# Side-chain swaps in a minibinder against enoyl-CoA hydratase

A lone histidine, set among hydrophobic and basic side chains, marks the site where a 76-residue minibinder is modelled on enoyl-CoA hydratase from Pseudomonadota. All structures and binding effects here are computed, not measured.

Target sequence: MSNNVSYTFENGIANIAMDDGKANALSHQMWDELEEAFNQAETDNAIVIFKGRPGLFSGGFDLKEISKGPEKALLLTSRGSKMARRILSFPFPVIGLSTGHCIAMGAFLMLACDYRIGAKGEFKTGLNETMIGMTMHNFGIELARYRIPLNYFHRAVINAEIWTPDGAVTAGFYDSIVAPDNLDAAAKSVATGFSQLNMGAFNGTKNKSRSALLELLDRCIEADLEMPQSN

Starting binder: DDILDFFDEDDDNEDTVLIDVRTLAQIYIFRRWDKYEDPEEIKKLFDKFDDIIDDVEENGDDPSDFLKEVKKIVRQ

In silico complex, binder last:
Amino acid sequence: MSNNVSYTFENGIANIAMDDGKANALSHQMWDELEEAFNQAETDNAIVIFKGRPGLFSGGFDLKEISKGPEKALLLTSRGSKMARRILSFPFPVIGLSTGHCIAMGAFLMLACDYRIGAKGEFKTGLNETMIGMTMHNFGIELARYRIPLNYFHRAVINAEIWTPDGAVTAGFYDSIVAPDNLDAAAKSVATGFSQLNMGAFNGTKNKSRSALLELLDRCIEADLEMPQSN
Amino acid sequence: DDILDFFDEDDDNEDTVLIDVRTLAQIYIFRRWDKYEDPEEIKKLFDKFDDIIDDVEENGDDPSDFLKEVKKIVRQ
Repeated sequence: MSNNVSYTFENGIANIAMDDGKANALSHQMWDELEEAFNQAETDNAIVIFKGRPGLFSGGFDLKEISKGPEKALLLTSRGSKMARRILSFPFPVIGLSTGHCIAMGAFLMLACDYRIGAKGEFKTGLNETMIGMTMHNFGIELARYRIPLNYFHRAVINAEIWTPDGAVTAGFYDSIVAPDNLDAAAKSVATGFSQLNMGAFNGTKNKSRSALLELLDRCIEADLEMPQSN
Repeated sequence: DDILDFFDEDDDNEDTVLIDVRTLAQIYIFRRWDKYEDPEEIKKLFDKFDDIIDDVEENGDDPSDFLKEVKKIVRQ
């Protein structure tokens, strides 16, 4: 069943790694595997390290599914919104480890994480919906408004600017960047820091502070399903 | 003001080329989305790129040649 997502759990830390050998396209199969991995992480009471493969976190949605037309694209997009929504309210810390290129829905998954580490190098990060001719859905706009500093919001969301790793830190996609060889060590260090917190207080503070956002995002998910995907 | 100029044809990095080919394929499809009300027509357009994307991921061909080929298709 899980050919694209590996799950390992050790010392209270779950590693959820996407590696389809390609672009880690966010297909229905990838969502099924990610949902199962996050179900397991919740059962394990795990601090999560959520990563891609060397060189790439994710290039975005499965293009084969999107090519089936607006209705299929909408259903696939809604699953992405729901996963980001789950990460925002996940009862334990979720560390996003962007192992390279991080585009579109991949970047939204990073925006949903509690701490985001990117890789130094010739990697692209950004929300390219306007560039490719899509009007960004309500969910994506409001998640980006929450995580991207106001003075970078227009550039990142409306103008579809694609950022270098340093630029992505400044624009609010990552909290830090490290050399690729140091990614796993950096993520483990952050997870160890989280393990020193009271998880009940972490969960309570996280969800209390985000309550208005989560209500808004739930309405966005519903509203986005009612809107046709027309150009 | 050609958006295609943002994509470096001389990049040999396979992951960068993969991302760029995917972005170009999306540009091609979405520029034409409103012309095609039938999902089958949209799928036919994408199938043309699907084989190219698989080739970038699976073989040792020069990645920069795929970008040139894709840009030519997108300009049509």

Each design makes swaps in the running best, initially the starting binder. They carry forward only if predicted binding improves.

## 1. D20L, R22K and F30L

On binder helix 2, D20 salt-bridges target K124, R22 hydrogen-bonds to the target's G59 and F61 backbone, and F30 rests on target I66 and I132–M134. The swaps make predicted binding far worse. No reliable pose emerges, so the cause remains open.

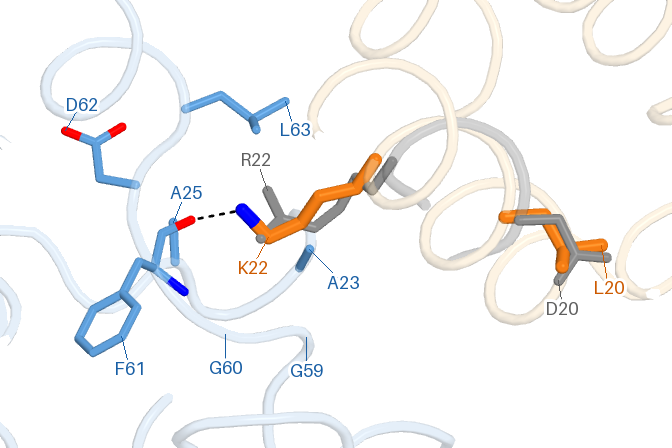
R22K and D20L, with target A23 and G59–L63 (old side chains gray, new orange, target blue). Dashes in these pictures mark polar contacts in a single prediction; only those that persist from model to model count as bonds in the text.

## 2. W33M, D50E and D54N

W33 on helix 2 covers target I66, G69 and P70, while D50 and D54 on helix 3 pair with target K64 and K22. The variant is predicted to associate about as readily as the running best. M33 and E50 only graze the target and N54 disengages, suggesting that both salt bridges are dispensable.

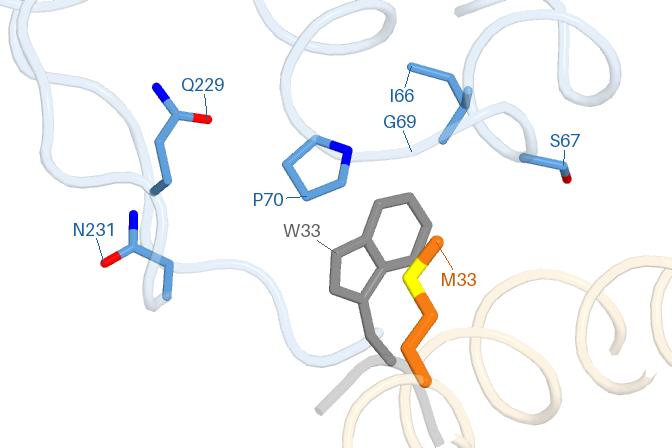
W33M beside target I66, S67, G69 and P70.

## 3. F7W, D15L and I42V

Loop residue F7 brushes target M131, D15 on helix 2 pairs with target R53, and I42 on helix 3 meets target S67. Predicted affinity is reduced. W7 reaches target M131 and L15 target G55, but V42 loses contact. Lost salt bridges, including binder E57's to target K22, may outweigh the new packing.

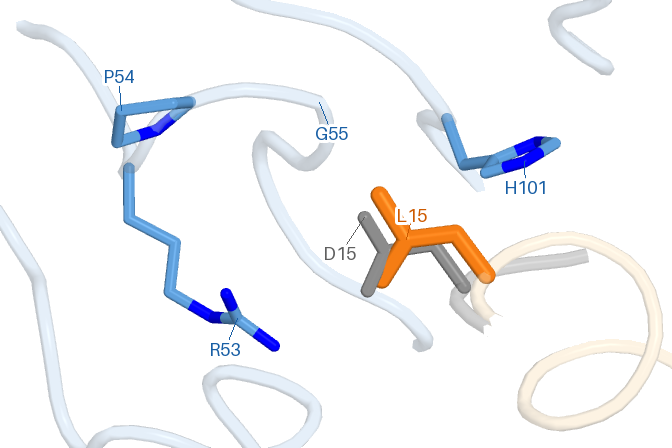
D15L beside target R53 and G55.

## 4. T16N, R22F and Q26V

On helix 2, T16 hydrogen-bonds to target H101, R22 to the target backbone, and Q26 lies against target L63 and I132. Computed affinity decreases sharply. All three replacements make packing contacts, F22 along target G59–F61, but the hydrogen bonds vanish. Lost polar bonds or phenylalanine's rigid bulk could be responsible.

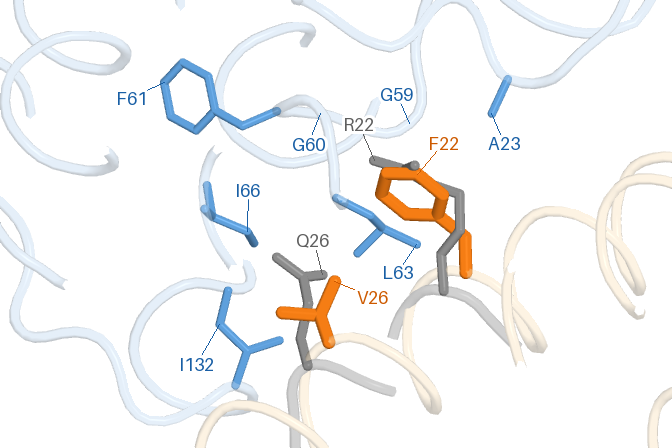
R22F and Q26V beside target G59–F61, L63 and I132.

## 5. D20G

Binder D20 pairs with target K124. Against the running best, modelled binding is judged worse. Glycine makes no lasting contact, so the cost probably reflects the missing charge pair, or its poor fit to a helix.

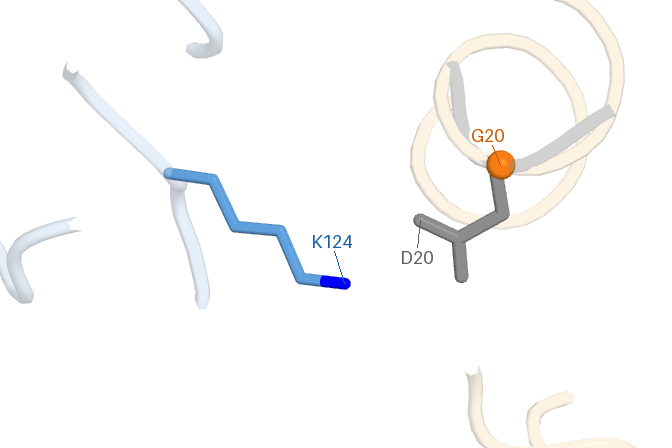
D20G beside target K124.

## 6. I19K, T23R and E57Y

On helix 2, I19 nestles against target L56, H101 and I103, and T23 skims target N128; E57 on helix 3 pairs with target K22. With these swaps, the binder is expected to bind far worse. Its placement is uncertain, though new positive charges near hydrophobic residues and target K124 are plausibly unfavorable.

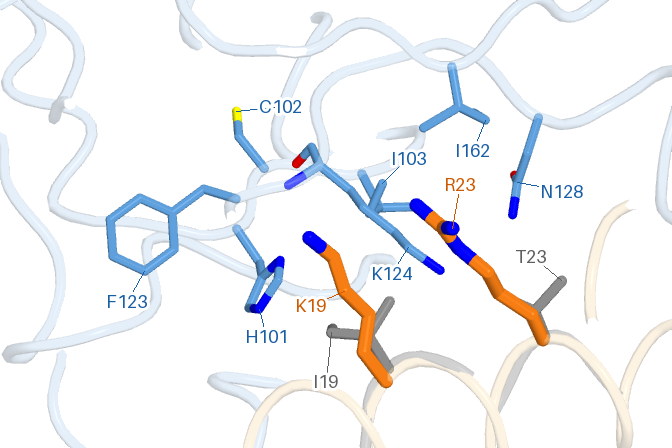
I19K and T23R overlaid on the earlier pose, with target H101, I103, K124 and N128.

## 7. F46M

F46 on helix 3 lies across target L63, K64 and S67. The swap makes little difference to predicted binding. Methionine still contacts target L63 and S67, so another large hydrophobic side chain seems adequate.

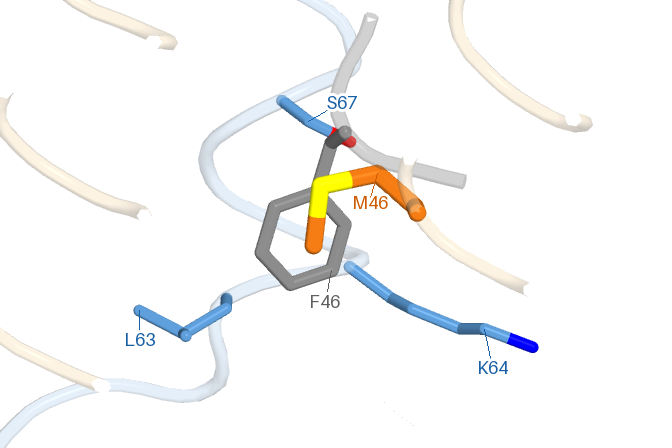
F46M beside target L63, K64 and S67.

## 8. I19V, R22L and Q26A

Binder I19 contacts target L56, H101 and I103; R22, target A23, L63 and nearby backbone; and Q26, target L63 and I132. The variant is predicted to associate more readily and becomes the running best. V19 retains target H101, L22 only grazes the surface, A26 keeps both partners, and binder I29 gains target L63. Smaller side chains may let helix 2 settle closer, but no single swap can be credited.

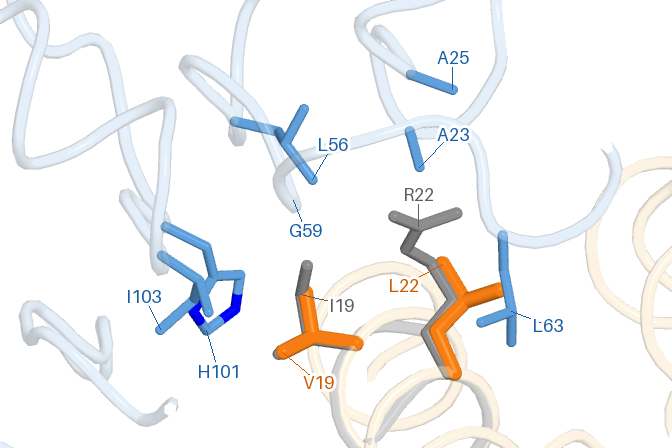
R22L and I19V beside target A23, L63, H101 and I103.

## 9. W33Y, P39L and F46N

Binder W33 covers target I66, G69, P70 and A73; P39 on helix 3 skims target S67–G69; and F46 spans target L63, K64 and S67. Predicted affinity is greatly reduced. Y33 and N46 hydrogen-bond to target I66 and S67, respectively, while L39 has no stable contact. The new bonds apparently cannot replace the lost packing.

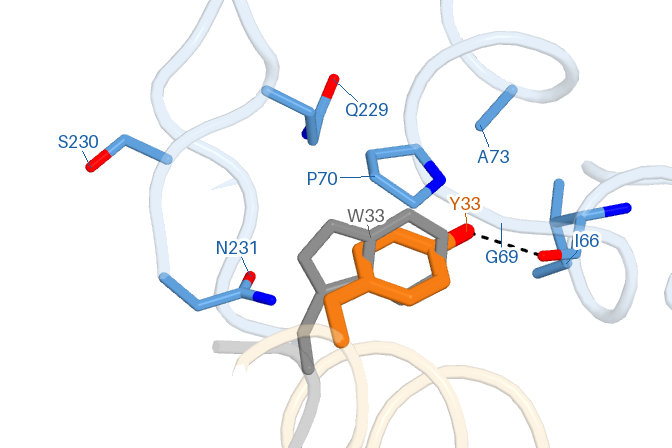
W33Y beside target I66, G69, P70 and A73.

## 10. P39L

Binder P39 lightly contacts target S67–G69. Computed affinity falls steeply. Leucine merely brushes target S67, and binder K43 and D34 lose hydrogen bonds to the backbone of target S67 and N231. Proline may matter by shaping helix 3 rather than through direct contact.

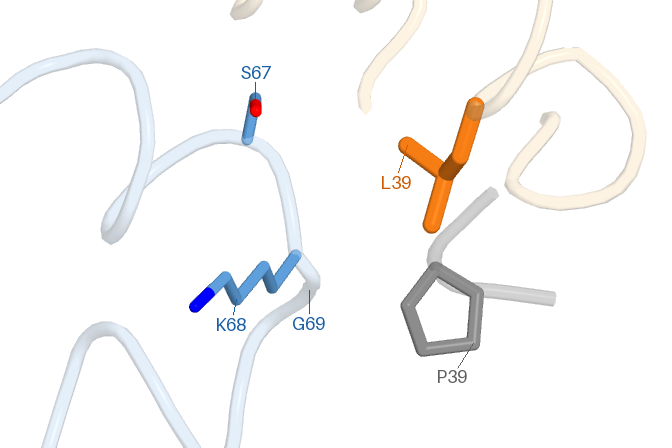
P39L beside target S67–G69, with the old binder overlaid on the new pose.

## 11. F46N

The ring of binder F46 rests on target L63, K64 and S67. Modelled binding is judged far worse. Asparagine hydrogen-bonds to target S67 but leaves the other two, and is probably too small and polar to cover this patch.

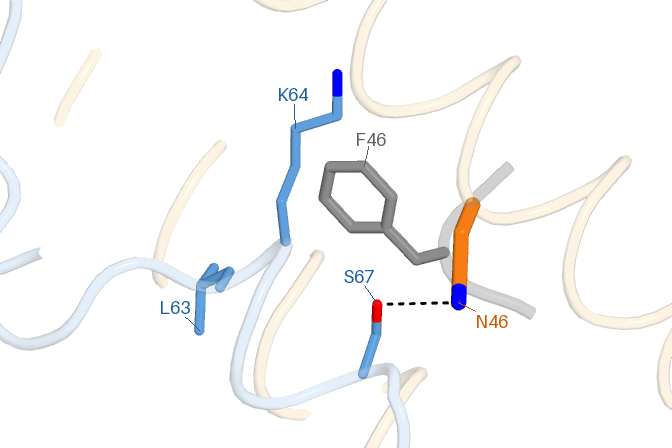
F46N beside target L63, K64 and S67.

## 12. W33Y

Binder W33 sits over target I66, G69, P70 and A73. With tyrosine in place, weaker binding is expected. Y33 hydrogen-bonds to the target backbone but gives up packing against target I66 and A73. Since methionine is tolerated alongside other swaps in design 2, the polar hydroxyl may matter more than the smaller size.

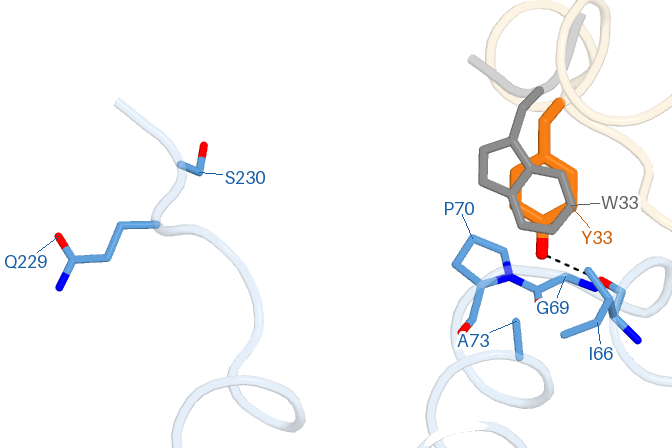
W33Y beside target I66, G69, P70 and A73.

## 13. D2G, P39L and F46N

D2 on helix 1 has no stable partner, while P39 and F46 flank target S67. The swaps make predicted binding far worse. G2 stays unengaged, L39 makes only glancing contact, and N46 hydrogen-bonds to the target's L63 backbone. The separate penalties of P39L and F46N likely explain the result.

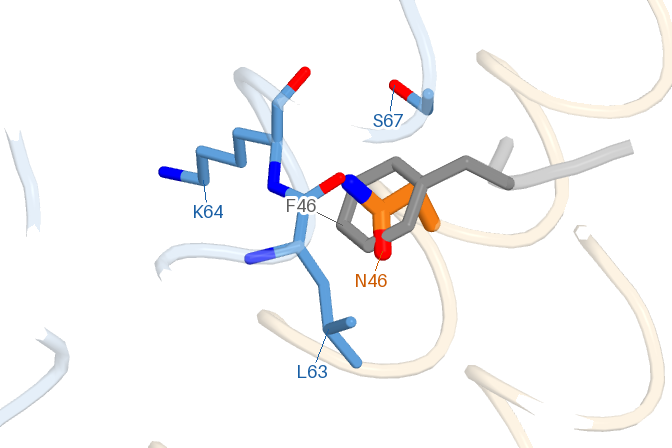
F46N beside target L63, K64 and S67.

## 14. P39L, K43I and G60P

On helix 3, P39 skims target S67–G69 and K43 shares a backbone hydrogen bond with target S67; binder G60, in a loop, has no regular contact. The variant is predicted to associate much less readily. L39 and I43 hardly reach the target, P60 stays clear, and the backbone bond is gone. P39L alone could account for this.

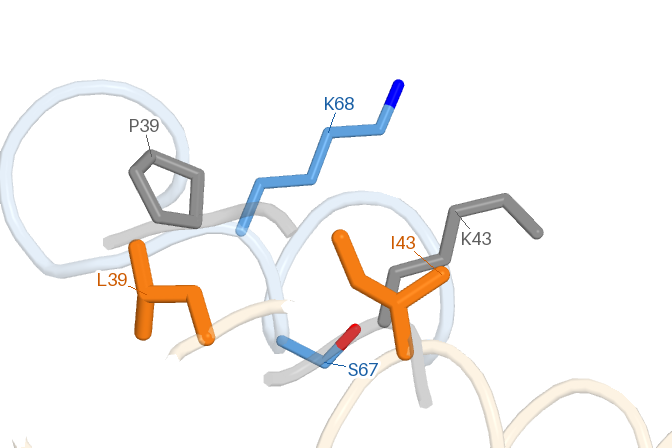
P39L and K43I beside target S67 and K68, with the old binder overlaid on the new pose.

## 15. T16N, R31E and E57D

Binder T16 hydrogen-bonds to target H101, R31 on helix 2 brushes target N231, and E57 pairs with target K22. Predicted affinity is much reduced. N16 switches to target K124, E31 disengages, and D57 bonds to the backbone of target K22, which now pairs with binder D54. These polar contacts may need precise geometry, although no swap is isolated.

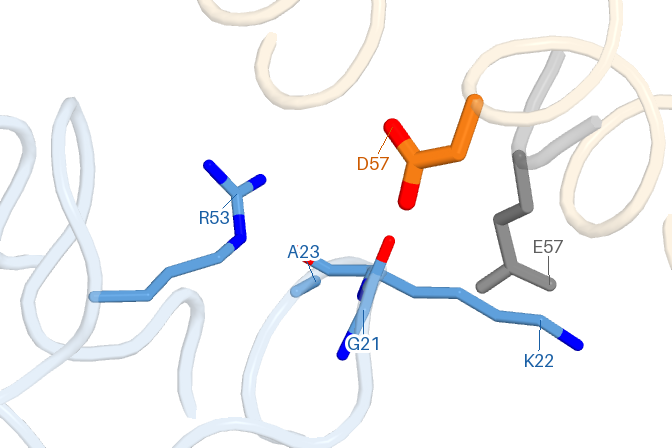
E57D beside target G21–A23 and R53.

## 16. F46Y

Binder F46 covers target L63, K64 and S67. Computed affinity increases, and this design becomes the running best. Tyrosine keeps an aromatic ring against the same residues, so the contacts do not explain the gain.

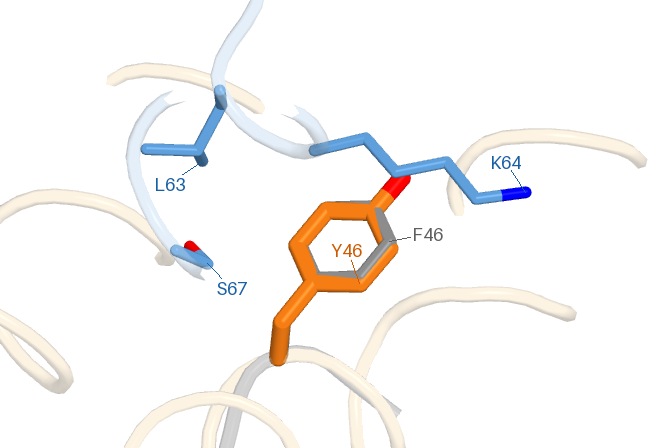
F46Y beside target L63, K64 and S67.

## 17. W33Y, P39L and K43I

Binder W33 covers target I66, G69, P70 and A73, P39 skims target S67–G69, and K43 bonds to the target's S67 backbone. Modelled binding is judged far worse. Y33 again bonds to the target backbone, L39 stays peripheral, and I43 meets target K68 without the backbone bond. W33Y and P39L, each unfavorable alone, probably drive the loss.

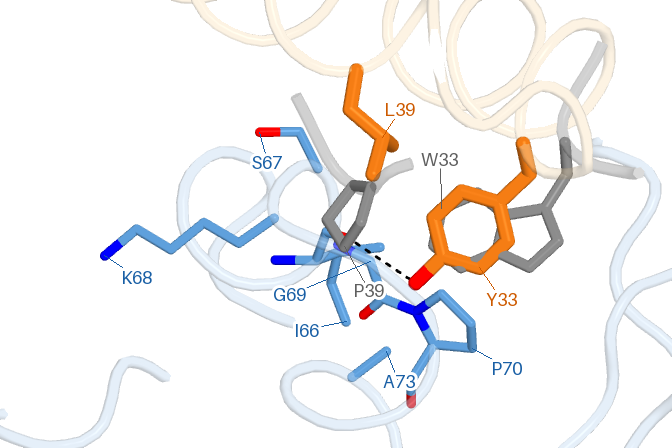
W33Y and P39L beside target I66–P70 and A73.

## The final design

The overall best is design 16, which carries I19V, R22L, Q26A and F46Y. It is predicted to bind far better than the start, with a confidently modelled interface.

Final binder: DDILDFFDEDDDNEDTVLVDVLTLAAIYIFRRWDKYEDPEEIKKLYDKFDDIIDDVEENGDDPSDFLKEVKKIVRQ

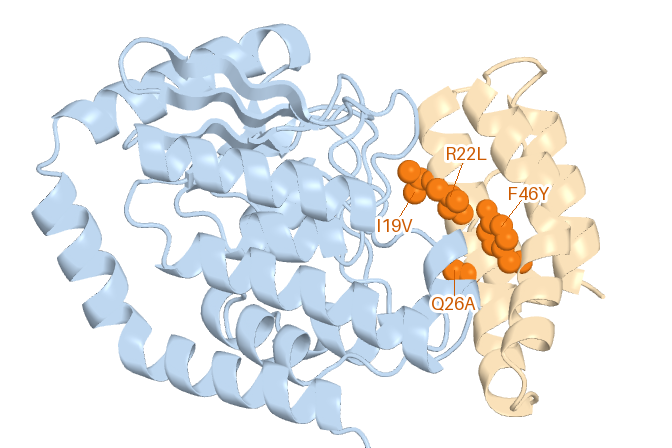
The final complex, with the target pale blue, the binder pale orange and the swapped side chains as orange spheres.

## What this target wants

The predictions favor a helix 2 that lays hydrophobic A26, I27, I29, F30 and W33 across target L63, I66, P70 and M131–M134, with compact side chains at binder positions 19, 22 and 26 as a set. Around this core, acidic D15, D20 and E57 meet target R53, K124 and K22, and T16 hydrogen-bonds to target H101. Of these polar residues, only D20 is tested alone.

On helix 3, the predictions favor proline at 39, the backbone bond from K43 to target S67, and a large side chain at 46, where tyrosine leads phenylalanine and methionine. They argue against glycine at 20, tyrosine at 33, leucine at 39 and asparagine at 46, and against trading packing at 33 or 46 for new hydrogen bonds.